User: How can a helical minibinder cover a patch where greasy side chains sit among charged and polar ones? My target is a bacterial DNA-deoxyinosine glycosylase, possibly a single domain of it.

Target: MKGDDIILIHPYEPVYDKNSKIFILGTFPSVASREANFFYGHPRNRFWKVLACLTQNDVPQNIEEKKSMLLDNNIALWDVIKSCDIEKSKDSSIINPVPNDLSEIFAEASIKAVFANGRKAQELYTKFCYPKTGIKAIFLPSTSPANASYNMERLIKEWSIILEYFK

Starting binder: SVKELIREGIIVLEALLEFGQLEKLIKAAKKQYRRIKKSKGKDPKLAKLYLKFLKKLQKAKNLKEAEKILEKFKKEFEASQ

Predicted complex (target, then binder):
């Protein structure tokens, strides 16, 4: 039996509305995020702290506050990958990727800039999404706790480029 | 902590200064002050220092003045630790 691969399907709808101006994309939700039932749910992931700092908000504590912070600041959020296989011995390996279809978001919102949370997200977006969207993804260093070379201050500095596109 | 709020907030203010966004810089500083006042780990000395900075910043006529005010605040903040 070929029991080493696990098929994963992206569990979350995108967060966006017609006013979204920037689009932030990761690759696929981590195990911790899936257990927390929302994007970037690992307690040590710095995503929500970085965005709260850049938007001058308190760190959101629940899904509703997270969605409100995104929409109030014209930020769309999703991931590149709709479904994939994960090799059990390599938690970060993505096999047989099927991308999400971003076309509805780009049709309903006037997205001016796309940002990739991490190098893998940028690579996958460029391969699967960019040919349809025509907007290149700007790289942002990953907010994952696994990205040990970036402390909070360094992340805020590098992520601050999104401020040029707010409101 | 209030110290972390200020330190991280300075990075945001410096970015807005670099992007030439004086009005957004002042607005961000106002929001940061409100968050400092509401912080559970109250620090009235740092809140007073920040308010002094904010009042000067609101009077800045251009980016060069705002830059000088921010640099002076950064020095005063570091000295207070």
């Amino acid at each position: 039996m070929k029991g080493d691969d696990i098929i994963l399907i992206h569990p979350y709808e995108p967060v966006y509305d017609k006013n979204s101006k920037i689009f932030i994309l990761g690759t696929f939700p981590s195990v911790a995020s899936r257990e927390a039932n929302f994007f970037y749910g690992h307690p040590r992931n710095r995503f929500w702290k970085v965005l709260a700092c850049l938007t001058q908000n308190d760190v959101p504590q629940n899904i509703e506050e997270k969605k409100s912070m995104l929409l109030d600041n014209n930020i769309a959020l999703w991931d590149v990958i709709k479904s994939c296989d994960i090799e059990k011995s390599k938690d970060s390996s993505i096999i047989n990727p099927v991308p999400n279809d971003l076309s509805e978001i780009f049709a309903e919102a006037s997205i001016k800039a796309v940002f990739a949370n991490g190098r893998k997200a940028q690579e996958l977006y460029t391969k699967f999404c960019y040919p349809k969207t025509g907007i290149k993804a700007i790289f942002l260093p990953s907010t994952s706790p696994a990205n040990a070379s970036y402390n909070m201050e360094r992340l805020i500095k590098e992520w601050s480029i999104i401020l040029e596109y707010f409101k | 902590s209030v110290k972390e709020l200020i330190r991280e907030g300075i990075i945001v203010l410096e970015a807005l200064l670099e992007f030439g966004q004086l009005e957004k810089l002042i607005k961000a500083a106002k929001k940061q002050y409100r968050r400092i006042k509401k912080s559970k780990g109250k620090d009235p000395k740092l809140a007073k220092l920040y308010l002094k900075f904010l009042k000067k910043l609101q009077k800045a006529k251009n980016l060069k003045e705002a830059e000088k005010i921010l640099e002076k605040f950064k020095k005063e903040f570091e000295a207070s630790q």

Expert: It must bury hydrocarbon while leaving polar groups access to water or a partner. Here the binder's first helix lays I11, V12, L16 and F19 against target helices bearing L54, I156 and L163, while its second helix meets the target's Q56 to D58 loop. All structures, gains, losses and ties described here are computed estimates, not measurements.

Each step edits the incumbent, the best design so far. Residues mentioned with numbers below 50 are the binder's; the rest are the target's.

User: What would you expect A28S with R35S to do to binding? In helix 2, A28 touches target Q56, while R35 rests on N57 and forms a salt bridge with D58.

Expert: Probably weaken it greatly. S28 still touches Q56, but S35 has no lasting partner. Serine lacks arginine's reach and charge, a likely cause, although the two edits cannot be separated.

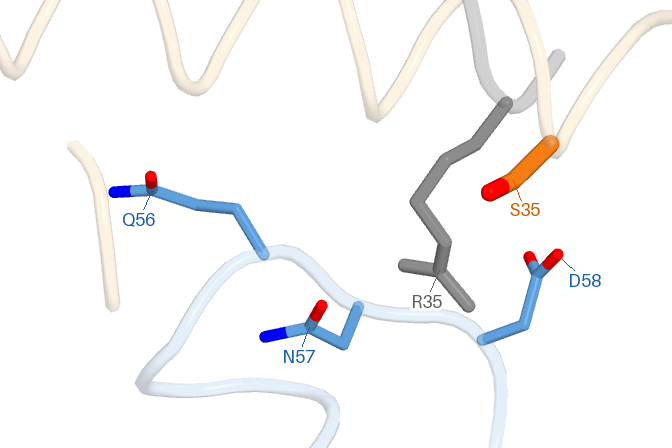
R35S near target Q56, N57 and D58, with the old side chain gray, the new one orange and target residues blue. Only one of the repeated predictions is pictured each time, with dashes for its possible hydrogen bonds; the discussion ignores those that don't recur across predictions.

User: What consequence does V12A with A15K have? In helix 1, V12 sits against target C53 and L54, and A15 grazes S160 and L163.

Expert: Predicted binding becomes much weaker. A12 only skims L54, Q56 and L163. K15 reaches S160, and binder K31 gains a hydrogen bond to the T55 backbone. Shrinking valine may leave a cavity, and lysine may be costly to bury.

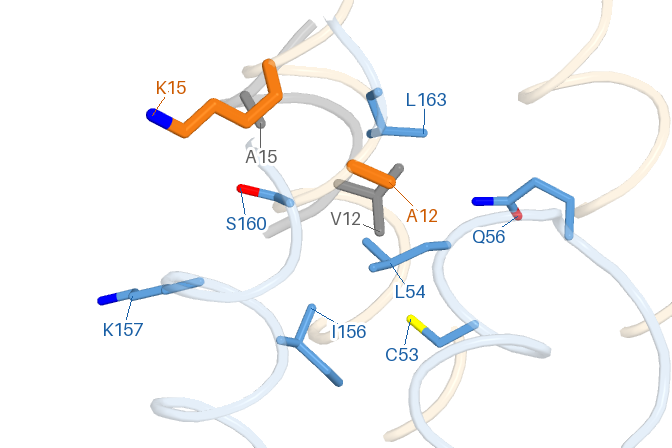
V12A and A15K among target C53, L54, S160 and L163.

User: I'm deciding whether to order E8D with R35E. Binder E8 leans on target I156, and R35 pairs with D58. Better or worse than the incumbent?

Expert: Far worse, by prediction. No reliable bound arrangement emerges, so the new contacts are unknown. Glutamate could plausibly repel D58, and the shorter aspartate might miss I156.

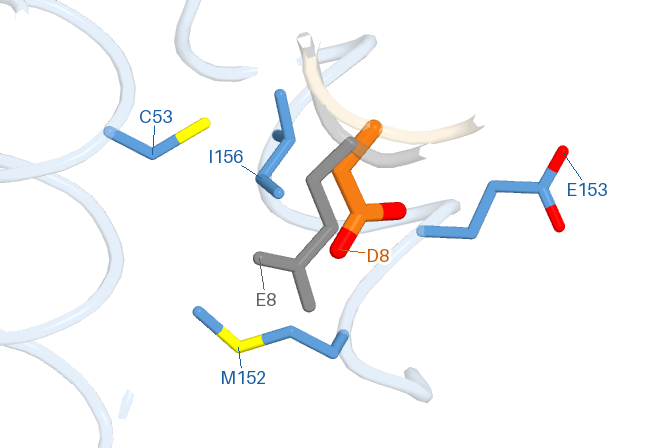
E8D beside target C53, M152, E153 and I156.

User: Briefly: A15W with R35S, and binding? A15 lies at the edge of target S160 and L163; R35 engages N57 and D58.

Expert: They are predicted to impair it severely, and the binder cannot be placed with confidence. Tryptophan may be too bulky here, but serine also removes the charge that paired with D58.

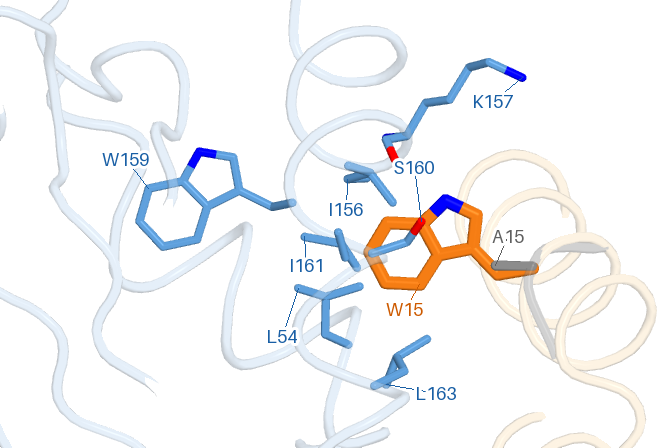
A15W laid onto the earlier design's pose, near target I156, W159, S160 and L163.

User: What would you expect from F19V with D43K? F19, in helix 1, covers target I161, L163 and E164; loop residue D43 has no regular partner.

Expert: Probably much weaker binding. V19 merely brushes E164, and K43 stays unengaged. The likeliest explanation is that valine cannot span the surface the ring covers. The starting design remains the incumbent.

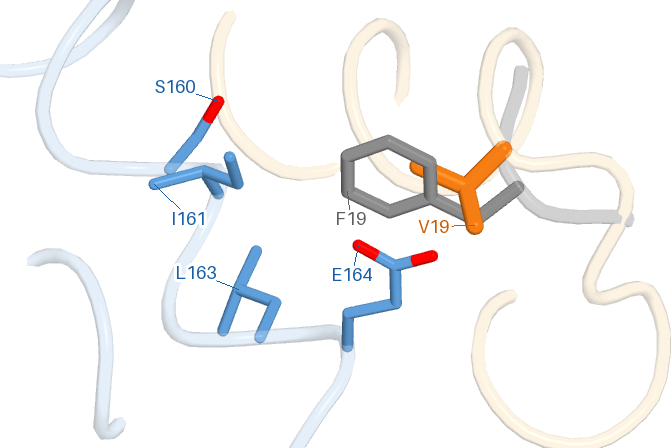
F19V against target S160, I161, L163 and E164.

User: What consequence does K3S with K24N have? K3 makes no lasting contact, while K24, in helix 2, hydrogen-bonds to the backbone of target F166.

Expert: Predicted binding becomes stronger, and both edits enter the incumbent. Neither S3 nor N24 holds steadily to the target, so their contacts do not explain the gain.

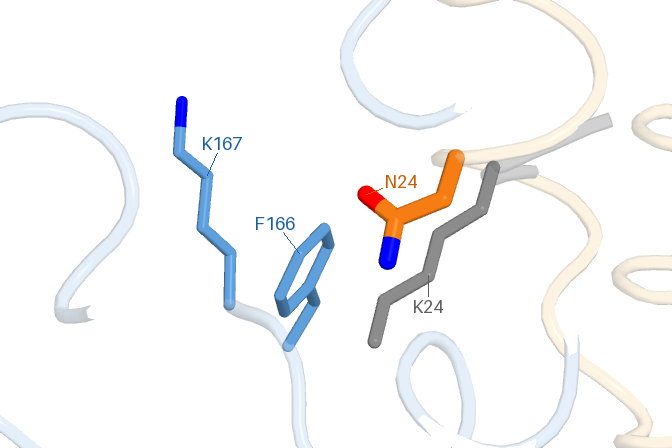
K24N near target F166 and K167.

User: Should I order R7D with K38L? In this incumbent, R7 lies against target E153, and K38 forms a salt bridge with D58. Is binding better or worse?

Expert: Worse; modelled binding drops sharply. Both new residues disengage. Binder I11 loses E153 and K157, and E8 trades I156 for C53, though F19 and A28 gain contacts. Removing positive charges beside two target carboxylates probably costs attraction and shifts helix 1.

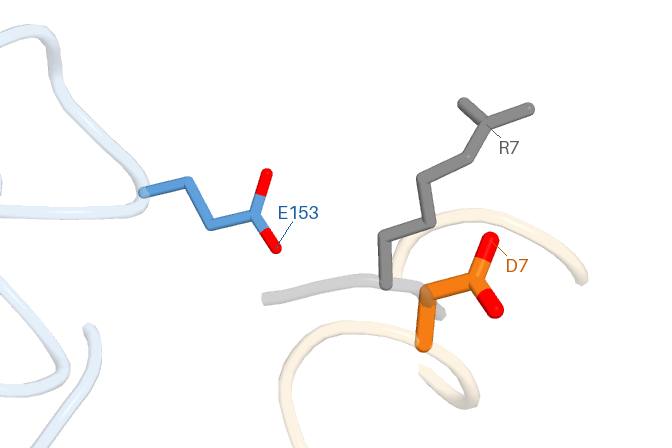
R7D beside target E153.

User: Briefly: E8I with A28G? E8 touches target I156, and A28 touches Q56.

Expert: They are expected to impair binding. I8 contacts both C53 and I156, but binder V12 loses C53, and G28 scarcely reaches Q56. Branched isoleucine may displace its neighbour, while flexible glycine may loosen helix 2.

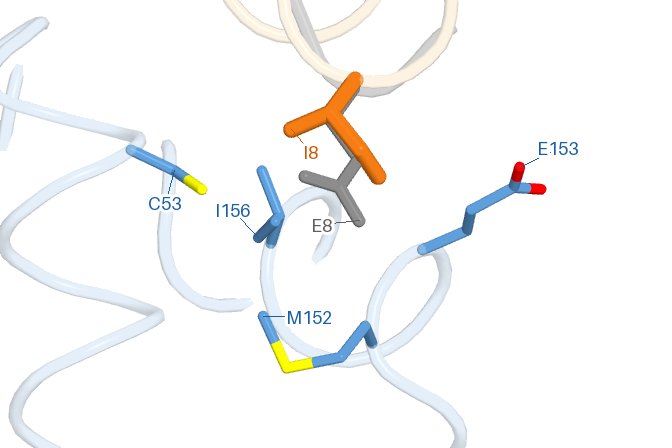
E8I among target C53, M152, E153 and I156.

User: What would you expect L16F with S39I to do, if anything? L16, in helix 1, rests on target L163; loop residue S39 has no steady partner.

Expert: Probably nothing appreciable. F16 keeps the L163 contact and I39 finds none, so the ring seems simply to do leucine's job here. Neither edit is kept.

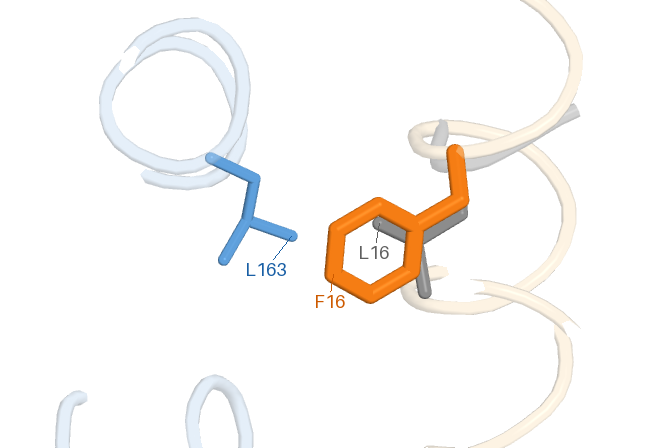
L16F against target L163.

User: What consequence does A28I with K38G have? Both sit in helix 2, A28 against target Q56 and K38 paired with D58.

Expert: Computed binding becomes weaker. I28 still meets Q56, which also gains a contact from binder Q32 and a hydrogen bond from R35. These apparently fail to offset the lost D58 salt bridge or the poorer helix-forming tendency of the new residues.

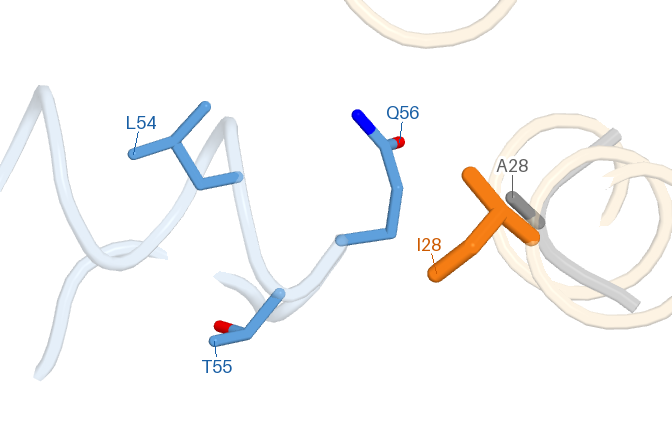
A28I beside target L54, T55 and Q56.

User: I'm considering ordering A15S with K31D. A15 lightly touches target S160 and L163, and K31, in helix 2, lies along Q56. Better or worse?

Expert: Much worse, in the prediction. S15 hydrogen-bonds to S160, and both D31 and R35 touch Q56, but binder Q21 loses its hydrogen bond to the L163 backbone. Aspartate may be unwelcome near the loop carrying D58, and serine's new bond may not repay the cost of shedding water.

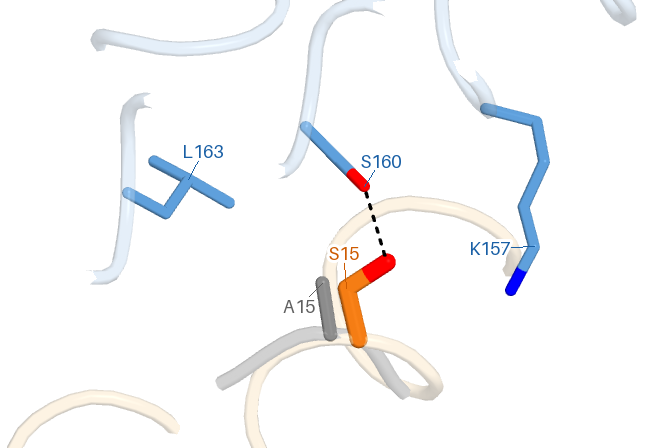
A15S near target K157, S160 and L163.

User: Briefly: E8D with F19H? E8 meets target I156; F19 spans I161, L163 and E164.

Expert: They greatly impair predicted binding. D8 contacts C53 instead, and H19 only skims S160 and E164. Binder Q21 and A28 lose contacts, while K31 and R35 gain some. Smaller, more polar histidine probably replaces phenylalanine poorly, though D8 may contribute.

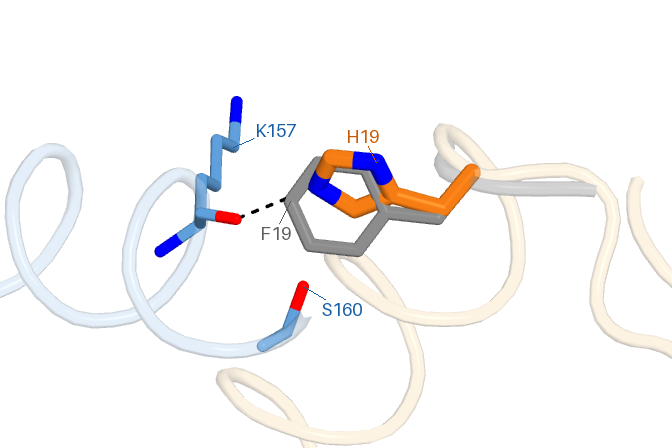
F19H near target K157 and S160, with the old binder laid onto the new pose.

User: What would you expect from E8Q with Q32L? E8 rests on target I156, and Q32, in helix 2, just reaches Q56.

Expert: Probably stronger binding, so both edits join the incumbent. Q8 keeps I156, and L32 settles against Q56 as A28 recedes. Binder R35 exchanges its D58 salt bridge for contact and a hydrogen bond with Q56. Neutral glutamine may be easier to bury beside isoleucine, and leucine may cover Q56's methylene groups better.

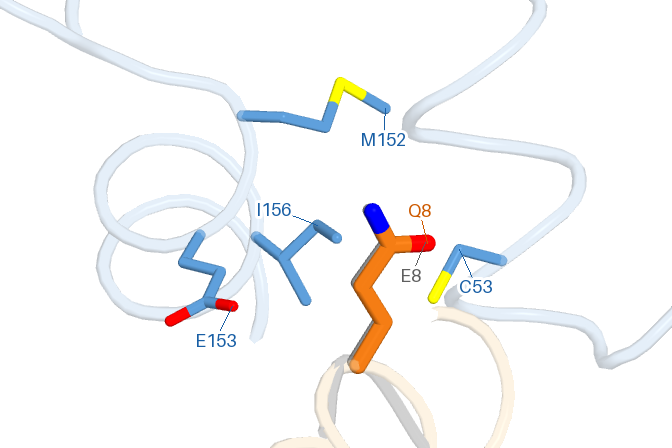
E8Q beside target C53, M152, E153 and I156.

User: What consequence do R7E, F19V and A28P have together? R7 contacts target E153, F19 covers I161, L163 and E164, and A28 now only grazes Q56.

Expert: Predicted binding becomes far weaker. E7 leaves E153, V19 retains only E164, P28 stays marginal, and binder Q21 loses its bond to L163. Charge repulsion, reduced hydrophobic cover and a proline within a helix could each contribute.

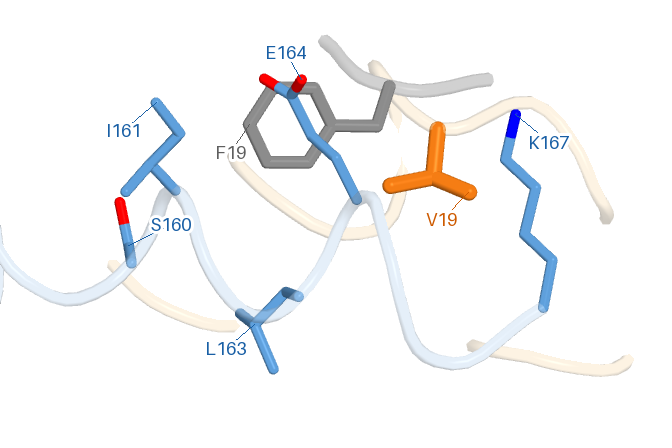
F19V near target I161, L163, E164 and K167.

User: I might order E4T, L16F and E18K together, all in helix 1. E4 has no stable partner, L16 touches target L163, and E18 brushes K157. Better or worse than the incumbent?

Expert: Better; predicted binding improves, and all three are kept. F16 reaches both L163 and F166, while T4 and K18 make no lasting contact. Binder Q21 and N24 gain hydrogen bonds to the backbones of E164 and F166, respectively. The ring may help seat this end, but L16F gave no gain alongside S39I, so its context or the removal of two negative charges may matter.

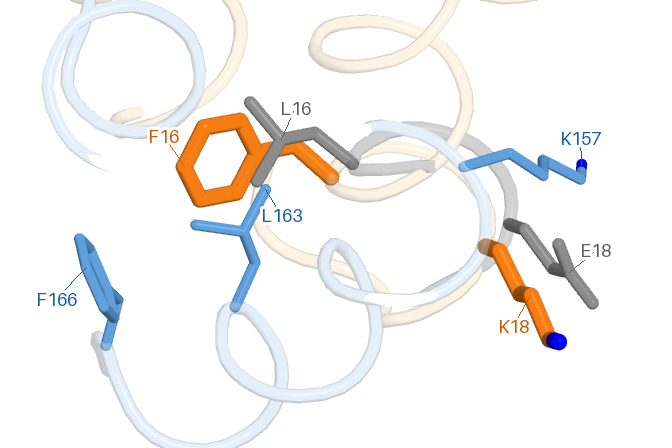
L16F and E18K with target K157, L163 and F166.

User: Briefly: R7E with L32F? R7 now forms a salt bridge with target E153, and L32 rests on Q56.

Expert: They impair modelled binding. E7 disengages, while F32 keeps Q56. Binder I11 loses E153, F16 loses F166, and R35 swaps its Q56 hydrogen bond for pairing with D58. Repulsion between E7 and E153 is plausible, though the larger ring may also shift the fit.

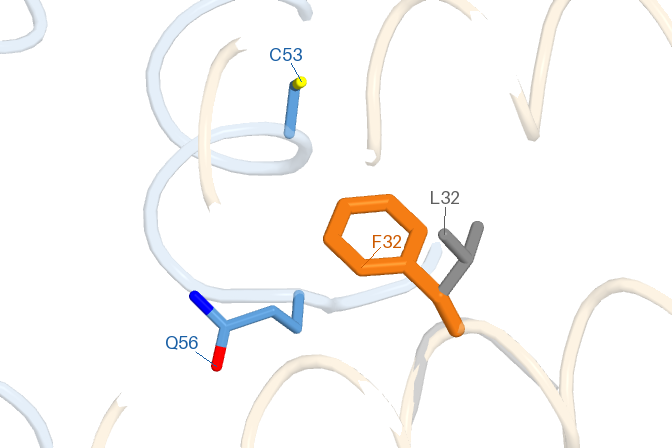
L32F beside target C53 and Q56.

User: What would you expect from R7K with L32Y, replacing those same partners of target E153 and Q56?

Expert: Probably weaker binding. K7 fails to hold E153 despite its positive charge. Y32 touches Q56 and hydrogen-bonds to the C53 backbone, but binder R35 leaves Q56 for D58. Arginine's longer, forked side chain may matter at position 7, or an aromatic at 32 may disturb R35.

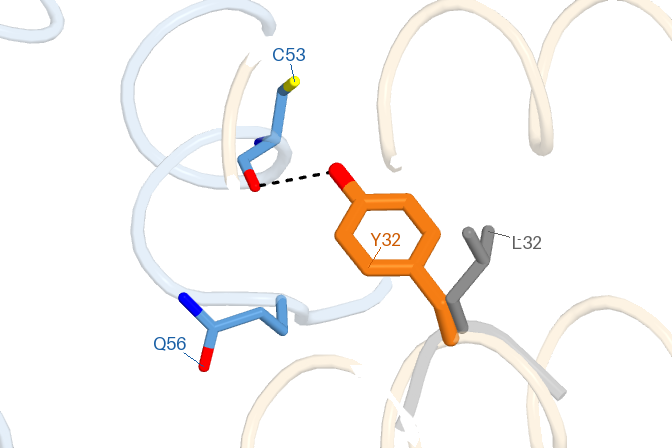
L32Y beside target C53 and Q56.

User: Which design is best overall, and what does this target want?

Expert: The incumbent carrying K3S, E4T, E8Q, L16F, E18K, K24N and Q32L is predicted to bind far better than the start, with a confidently modelled interface.

Final binder: SVSTLIRQGIIVLEAFLKFGQLENLIKAAKKLYRRIKKSKGKDPKLAKLYLKFLKKLQKAKNLKEAEKILEKFKKEFEASQ

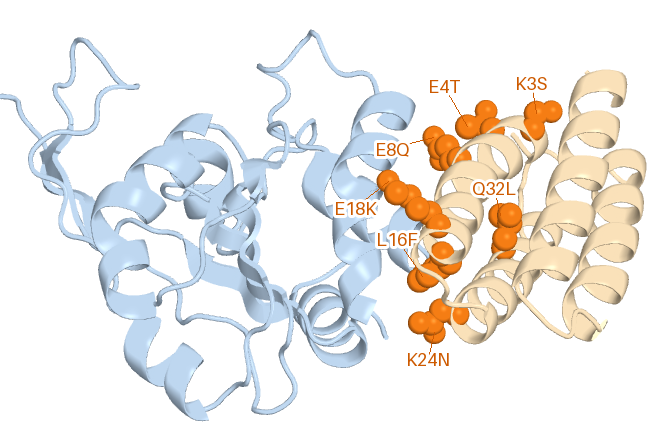
The final complex, with the target pale blue, the binder pale orange and side chains that differ from the start as orange spheres.

The predictions favor a hydrophobic face on binder helix 1: I11 against target E153, I156 and K157, V12 against C53 and L54, phenylalanine or leucine at 16 against L163, and F19 across I161, L163 and E164.

Around that face, they favor arginine at 7 for target E153, lysine at 38 for D58, and neutral glutamine at 8 beside I156. Binder K31, L32 and R35 surround target Q56, while the amides of Q21 and N24 bond to target backbone at L163, E164 and F166.

They disfavor acids at binder positions 7, 31 and 35, smaller residues at 12, 19, 35 and 38, replacing alanine at 15, aromatics at 32, and glycine or proline in helix 2. Because every step combines edits, each of these preferences is an inference.